Side-chain changes in a minibinder against a RovC-like DNA-binding domain

The binder covers a mostly helical surface of the bacterial T6SS transcription factor RovC-like DNA binding domain-containing protein, where a patch of aromatic and aliphatic side chains is bordered by charged ones.

Target sequence: MVRRPRPSPDPNIIACAPDVPELTDYDYTLFICYVRLLDAEKEGADWREVAKIVLKADPDRDFVYAKRCYDTHLARAHWMTKHGYRHLLREADDEW

Starting binder, 80 residues: PKKNKDLTVEQIIDVVVEDNKDDFKKKKLSKKEIRKELRKELSKAAKENGIDEKSLGYSPEMLYLALRFIGHGVYDELNQ

The predicted pose of the binder on its target:
């Protein structure tokens, strides 16, 4: 039974990540990217390169878009470490 | 994270521990301590959601991702 989209290594990415207390279908497609953002932040990577590579949001083409895309998706990734993973675990038990 | 599709819960934990060992070494945490924190948070989350911890291996990909998020949360808490 398929309730959620599968995580994608190359998802369709929107300008602003969700800011709701529940997992969305968009979040599911972005799980791999969220982890990549966190890995890059831990390594001290330049946000400009991270936005370009992970989020396909090139700050040289549109700085305001890339900065907002990076900031909102990184914030969502941190929400996953604090809250979202619990919802993920519950749903993963049903998903196979 | 493709190579974790057929792993057990314990094997997935081991993969996550190995992936983060060097970062945690900078904070003087051993692999054993990292594993303990991941197990603690996983057990806590399973209990809060009413989930049997032994059944968490239903979707190895999703368990792997959940443990990656848990690991980052643990790292952040221990490094502030």
């Amino acid at each position: 039974m398929v309730r959620r989209p599968r995580p994608s290594p190359d998802p369709n990415i929107i300008a602003c990540a969700p800011d709701v207390p529940e997992l969305t279908d968009y979040d599911y497609t972005l799980f791999i990217c969220y982890v990549r953002l966190l890995d890059a932040e831990k390594e001290g990577a330049d946000w400009r390169e991270v936005a370009k590579i992970v989020l396909k949001a090139d700050p040289d083409r549109d700085f305001v878009y890339a900065k907002r895309c990076y900031d909102t998706h990184l914030a969502r990734a941190h929400w996953m470490t604090k809250h979202g993973y619990r919802h993920l675990l519950r749903e993963a038990d049903d998903e196979w | 994270p493709k190579k974790n599709k057929d792993l057990t819960v314990e094997q997935i934990i081991d993969v996550v521990v190995e992936d983060n060992k060097d970062d945690f070494k900078k904070k003087k945490l051993s692999k054993k301590e990292i594993r303990k924190e991941l197990r603690k948070e996983l057990s806590k989350a399973a209990k809060e959601n009413g989930i049997d911890e032994k059944s968490l291996g239903y979707s190895p990909e999703m368990l792997y991702l959940a443990l990656r998020f848990i690991g980052h949360g643990v790292y952040d808490e221990l490094n502030q």

The binder's third helix lies across the patch, with M62, L65, A66 and F69 facing a surface that includes target F31, V35, L88 and L89. Its first helix reaches target K42, and its second runs past target R86 and R90. All structures and binding effects here are computed and would have to be confirmed by experiment. Each design is built from the best one so far, the incumbent, and compared with it.

In the L42M+M62W+F69I variant, the binder's predicted hold on the target is far weaker. Originally, binder L42 touches target L89, binder M62 lies against target Y28 and F31, and binder F69 sits in a pocket that includes target F31, Y34 and M80. The variant cannot be placed reliably, so disrupted hydrophobic packing is only a plausible cause. The start remains the incumbent.

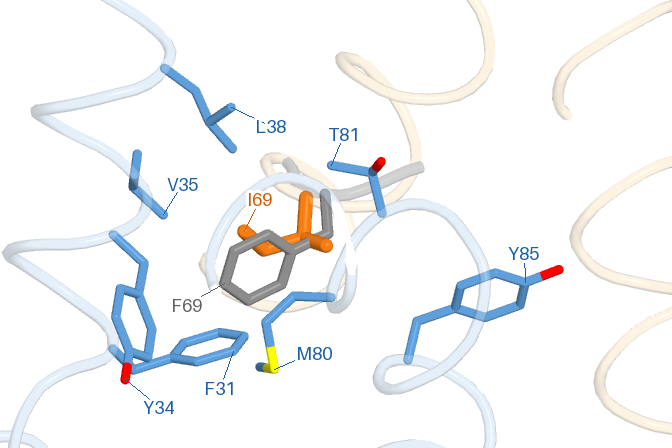
F69I among target F31, Y34, V35 and M80, with the old side chain gray, the new one orange and target residues blue. These views use one predicted model apiece and draw its polar contacts as dashes; the text goes by what most predictions agree on, which may be fewer bonds.

Given K31P+Y58I, the model expects improved binding. Binder position 31 has no lasting contact before or after, while loop position 58 trades target W96 for A92, a small nonpolar neighbor that may suit isoleucine. Binder D76 also gains a hydrogen bond to target H78. Neither change can be credited alone, and both carry forward.

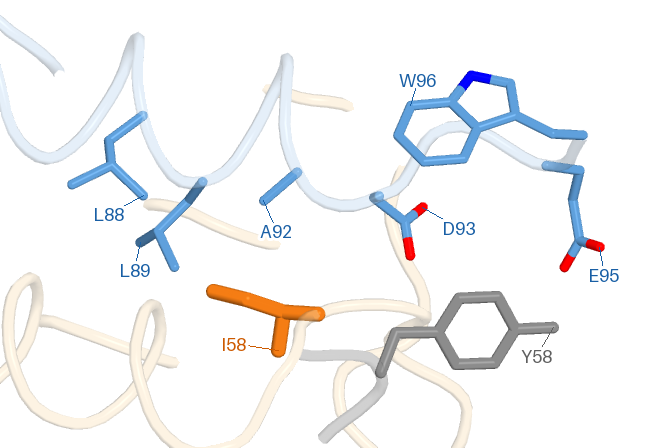
Y58I near target L89, A92, D93 and W96.

After I51V+M62R+L63A, the binder is predicted to hold on about as tightly as the incumbent, which stays. Arginine 62 leaves methionine's hydrophobic site, hydrogen-bonds to the backbone of target H87 and R90, and leans on target W96. Binder V51 only grazes the target, and A63 makes no regular contact. The new interactions may offset the lost packing.

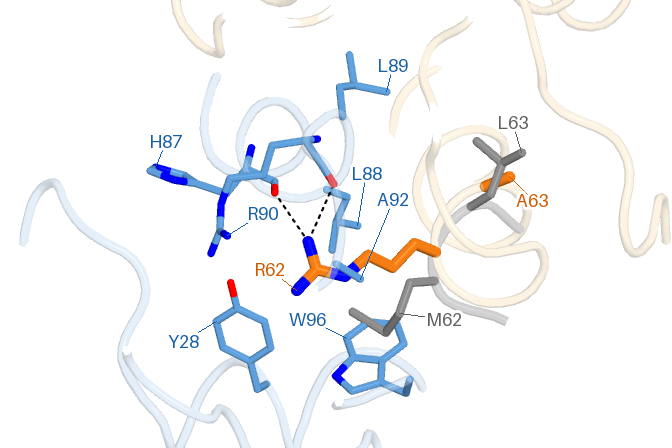
M62R+L63A with target Y28, H87, R90 and W96.

L56K impairs predicted binding and is dropped. Either side chain in this loop merely brushes target D93, and lysine forms no salt bridge with it. Contacts shift nearby, with binder L42 leaving target L89, but they offer no clear explanation.

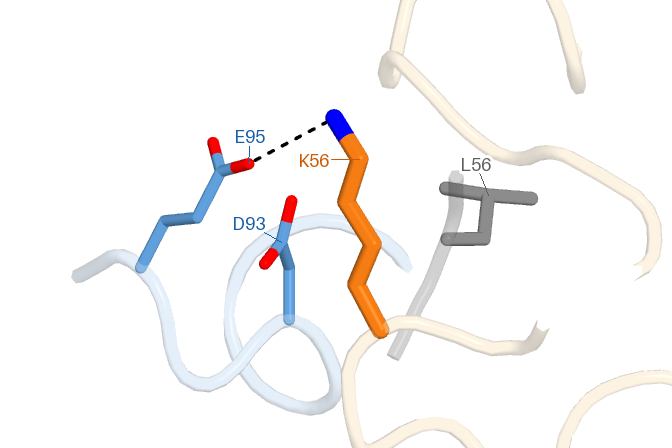
L56K near target D93 and E95.

As a result of K3I+L7M+Y75W, computed affinity increases, and this design becomes the incumbent. Binder positions 3 and 7 have no consistent target partner either way. At position 75, tryptophan rests against target K42 as tyrosine did. Its broader ring may cover the lysine better, although no design isolates that effect.

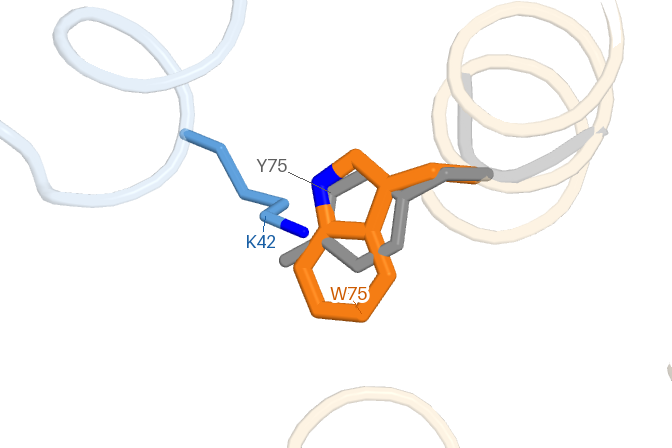
Y75W beside target K42.

In the presence of H72V+D76T, modelled binding appears diminished, and the pair is set aside. Binder H72 touches target L38, D39 and K42 and hydrogen-bonds to D39, whereas valine reaches only target L38 and T81. Binder T76 loses the aspartate's hydrogen bond to target H78. Giving up these polar links probably accounts for the decline.

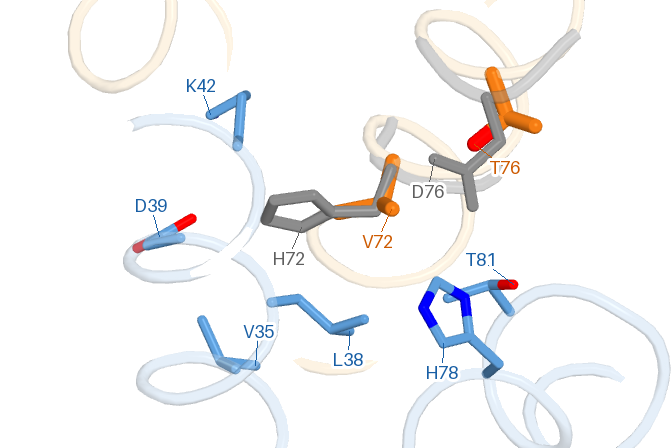
H72V+D76T with target L38, D39, K42, H78 and T81.

In the F69L+G73Q variant, the predicted hold is weaker, so the incumbent stands. Leucine 69 stays in the pocket and meets target Y85, but no longer reaches target Y34 and L38. Binder Q73 adds a hydrogen bond to target Y85, which may be too little to repay a less completely filled pocket.

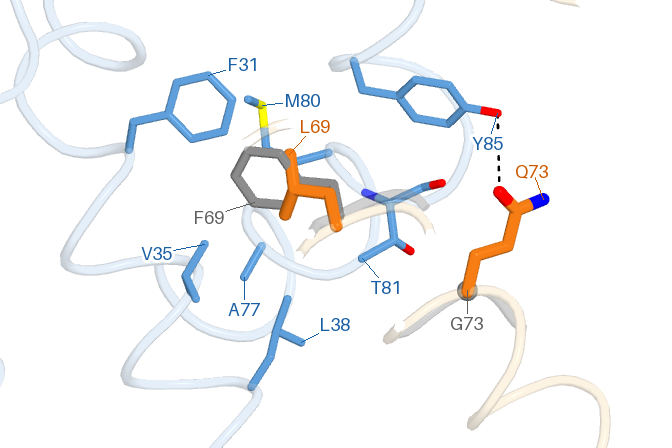
F69L+G73Q among target F31, L38, T81 and Y85.

Given I58F+I70F, the model expects greatly diminished binding, and neither change is kept. Binder I58 nestles against target L89 and A92, whereas phenylalanine only skims A92. Binder position 70 meets target Y85 either way. Elsewhere, the first helix loses polar links to target K42 and gains salt bridges to target R86 and R90, suggesting that the added bulk disturbs the overall fit.

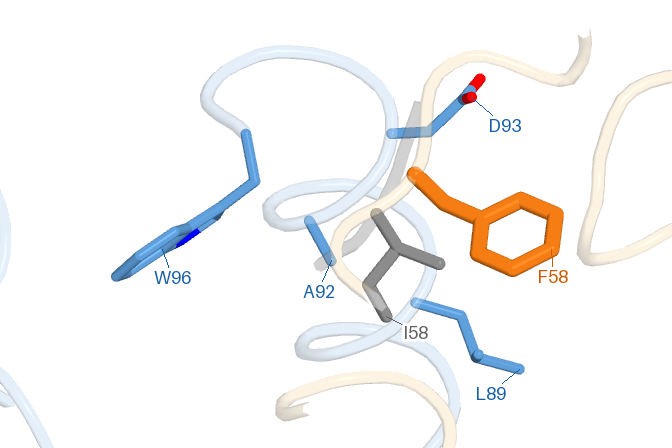
I58F near target L89, A92, D93 and W96.

After A66Y+W75K, the binder is predicted to hold on far more loosely than the incumbent, which remains. Tyrosine 66 keeps alanine's neighbors, target L88 and L89, and adds target Y85, but may crowd a closely fitting helix. At binder position 75, a positive charge replaces the ring beside target K42, where repulsion is likely.

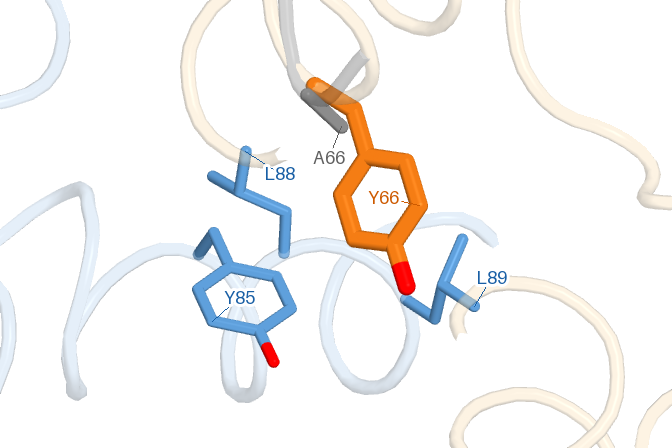
A66Y against target Y85, L88 and L89.

A45K+A66V severely impairs predicted binding and is discarded. Binder A45 scarcely reaches the target, while lysine presses against target L89 and the like-charged R90. The salt bridge from binder E48 to target R86 disappears. Valine 66 adds contact with target Y85, as tyrosine did, again suggesting that extra contact here amounts to crowding.

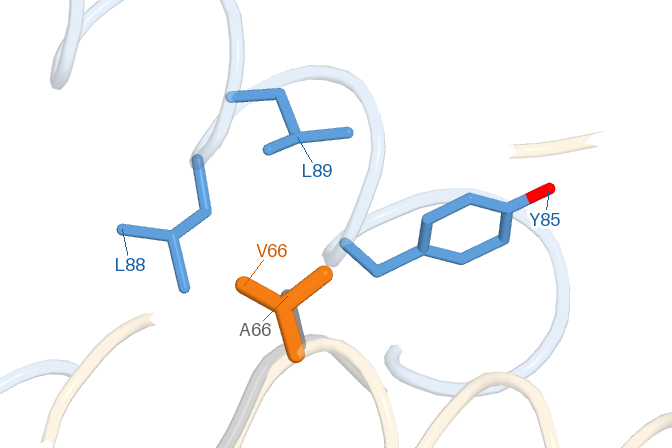
A66V against target Y85, L88 and L89.

As a result of R35A, computed affinity increases greatly, giving a new incumbent. Neither side chain at this second-helix position makes lasting contact with the target, so the effect seems indirect. Binder N20 and D23 release target K42, while binder V9 settles on target L89 and binder E10 forms a salt bridge with target R86. Removing the arginine may let the helices rearrange, bringing the first helix's acidic residues to the target's basic edge.

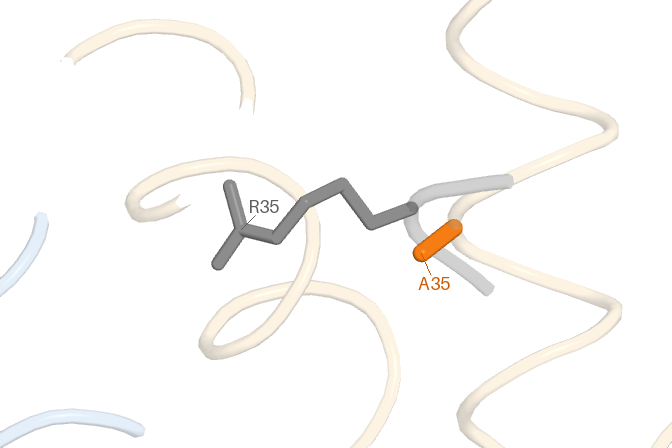
R35A, with the old binder laid onto the new pose and no target residue close enough to draw.

In the presence of I13L, modelled binding appears essentially unaffected, and isoleucine stays. Both side chains reach from the first helix to target L89, which seems to accept either of these similarly sized hydrophobic shapes.

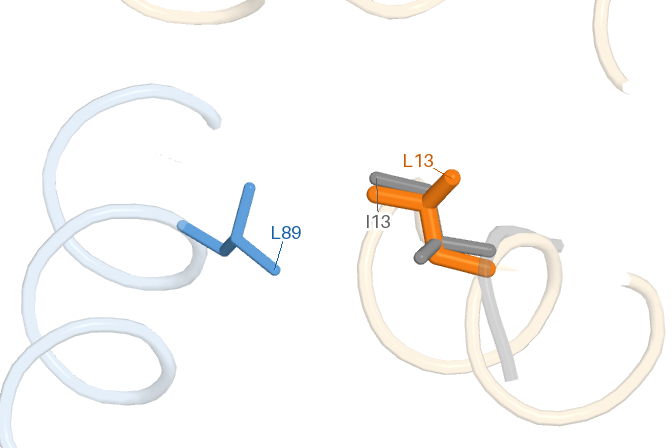
I13L beside target L89.

In the D14Q+K54V+R68I variant, the predicted hold is weaker, and the incumbent is retained. Glutamine 14 gives up the salt bridge to target R86. Isoleucine 68 still touches target V35 but cannot pair with target D39, and valine 54 loses a glancing contact with target W96. Binder K32 gains a salt bridge to target D39, apparently without making up for the lost charge pairs.

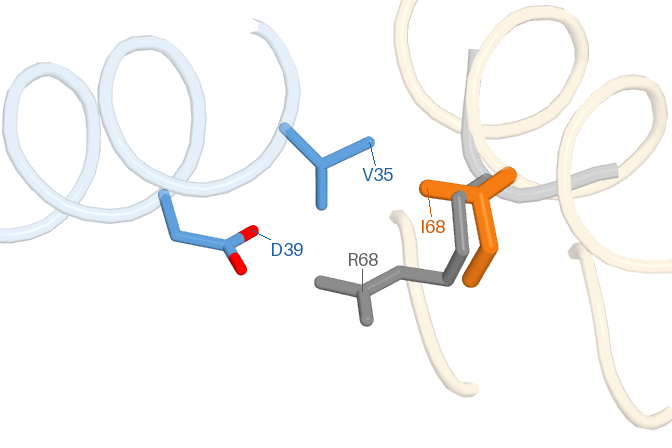
R68I with target V35 and D39.

Given I58L+L65Y, the model expects about the same binding, so neither change is adopted. Leucine 58 preserves the contact with target A92. Tyrosine 65 keeps target P7, F31 and I32 as neighbors and adds V35, while binder F69 loses touch with target L88. There seems to be room for a ring at binder position 65, with no evident benefit.

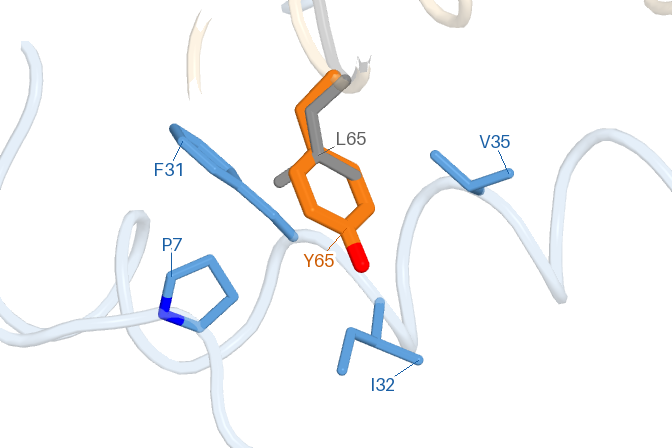
L65Y among target P7, F31, I32 and V35.

After D14T+F69W+D76P, the binder is predicted to hold on far more loosely, and the incumbent stands. Tryptophan 69 gains target Y85 but loses target Y34 and L38, as leucine did, suggesting that shape matters more than size. The salt bridges from binder D14 to target R86 and from binder D76 to target K82 vanish. Proline may also distort the third helix.

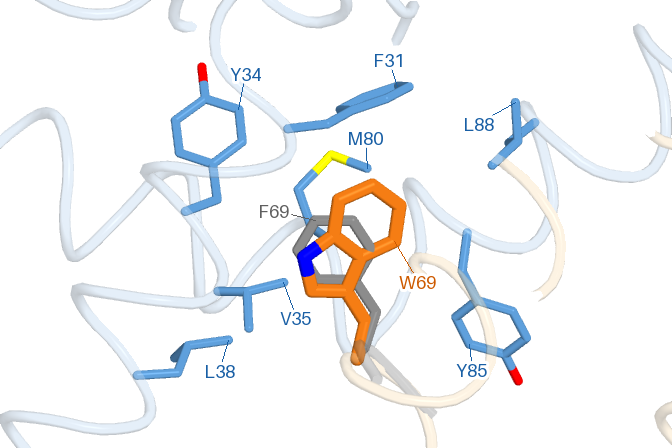
F69W among target F31, Y34, L38, M80 and Y85.

D14T+I58W+M62W impairs predicted binding and is not carried forward. Threonine 14 again forfeits the salt bridge to target R86, and tryptophan 58 leaves target A92 for faint contact with target D93 and W96. Tryptophan 62 retains methionine's partners and adds target A92, so the visible losses lie mainly elsewhere, though its bulk may contribute.

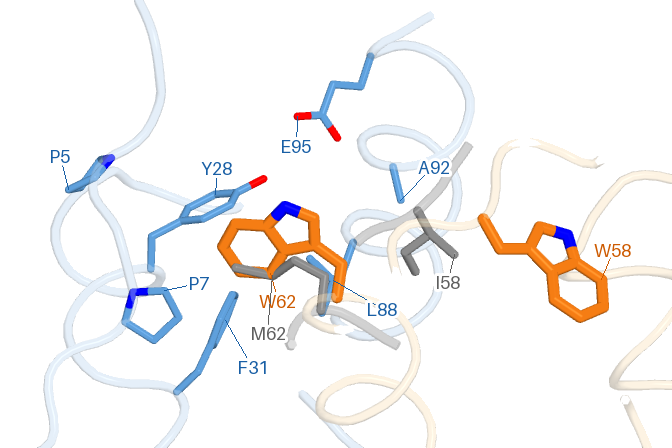
I58W+M62W with target P7, Y28, F31, L88 and A92.

The best design overall carries K3I+L7M+K31P+R35A+Y58I+Y75W and is predicted to bind far better than the start.

Its sequence: PKINKDMTVEQIIDVVVEDNKDDFKKKKLSPKEIAKELRKELSKAAKENGIDEKSLGISPEMLYLALRFIGHGVWDELNQ

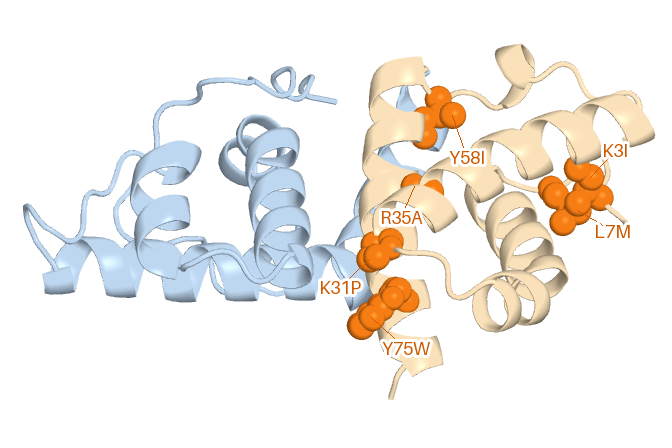
The whole final complex, with the target pale blue, the binder pale orange and side chains that differ from the start as orange spheres.

Against this target, the predictions favor a closely fitted hydrophobic face on the binder's third helix: phenylalanine at 69, a small alanine at 66, and nonpolar support from M62, L65 and I70, with some latitude at 62 and 65. They also favor an aliphatic residue at binder position 58 beside target A92, isoleucine or leucine at 13 against target L89, and an aromatic ring at 75 against target K42. Around this core, the preferred design matches polar partners: binder E10 and D14 with target R86, binder R68 and H72 with target D39, and binder D76 with target K82.

Most of these preferences are inferred from combined changes, and the clearest isolated gain is alanine in place of arginine at binder position 35, off the contact surface. The predictions argue against added bulk at 66, rings at 58, replacing F69, stripping away the polar pairs, and placing positive charge beside target K42 or R90.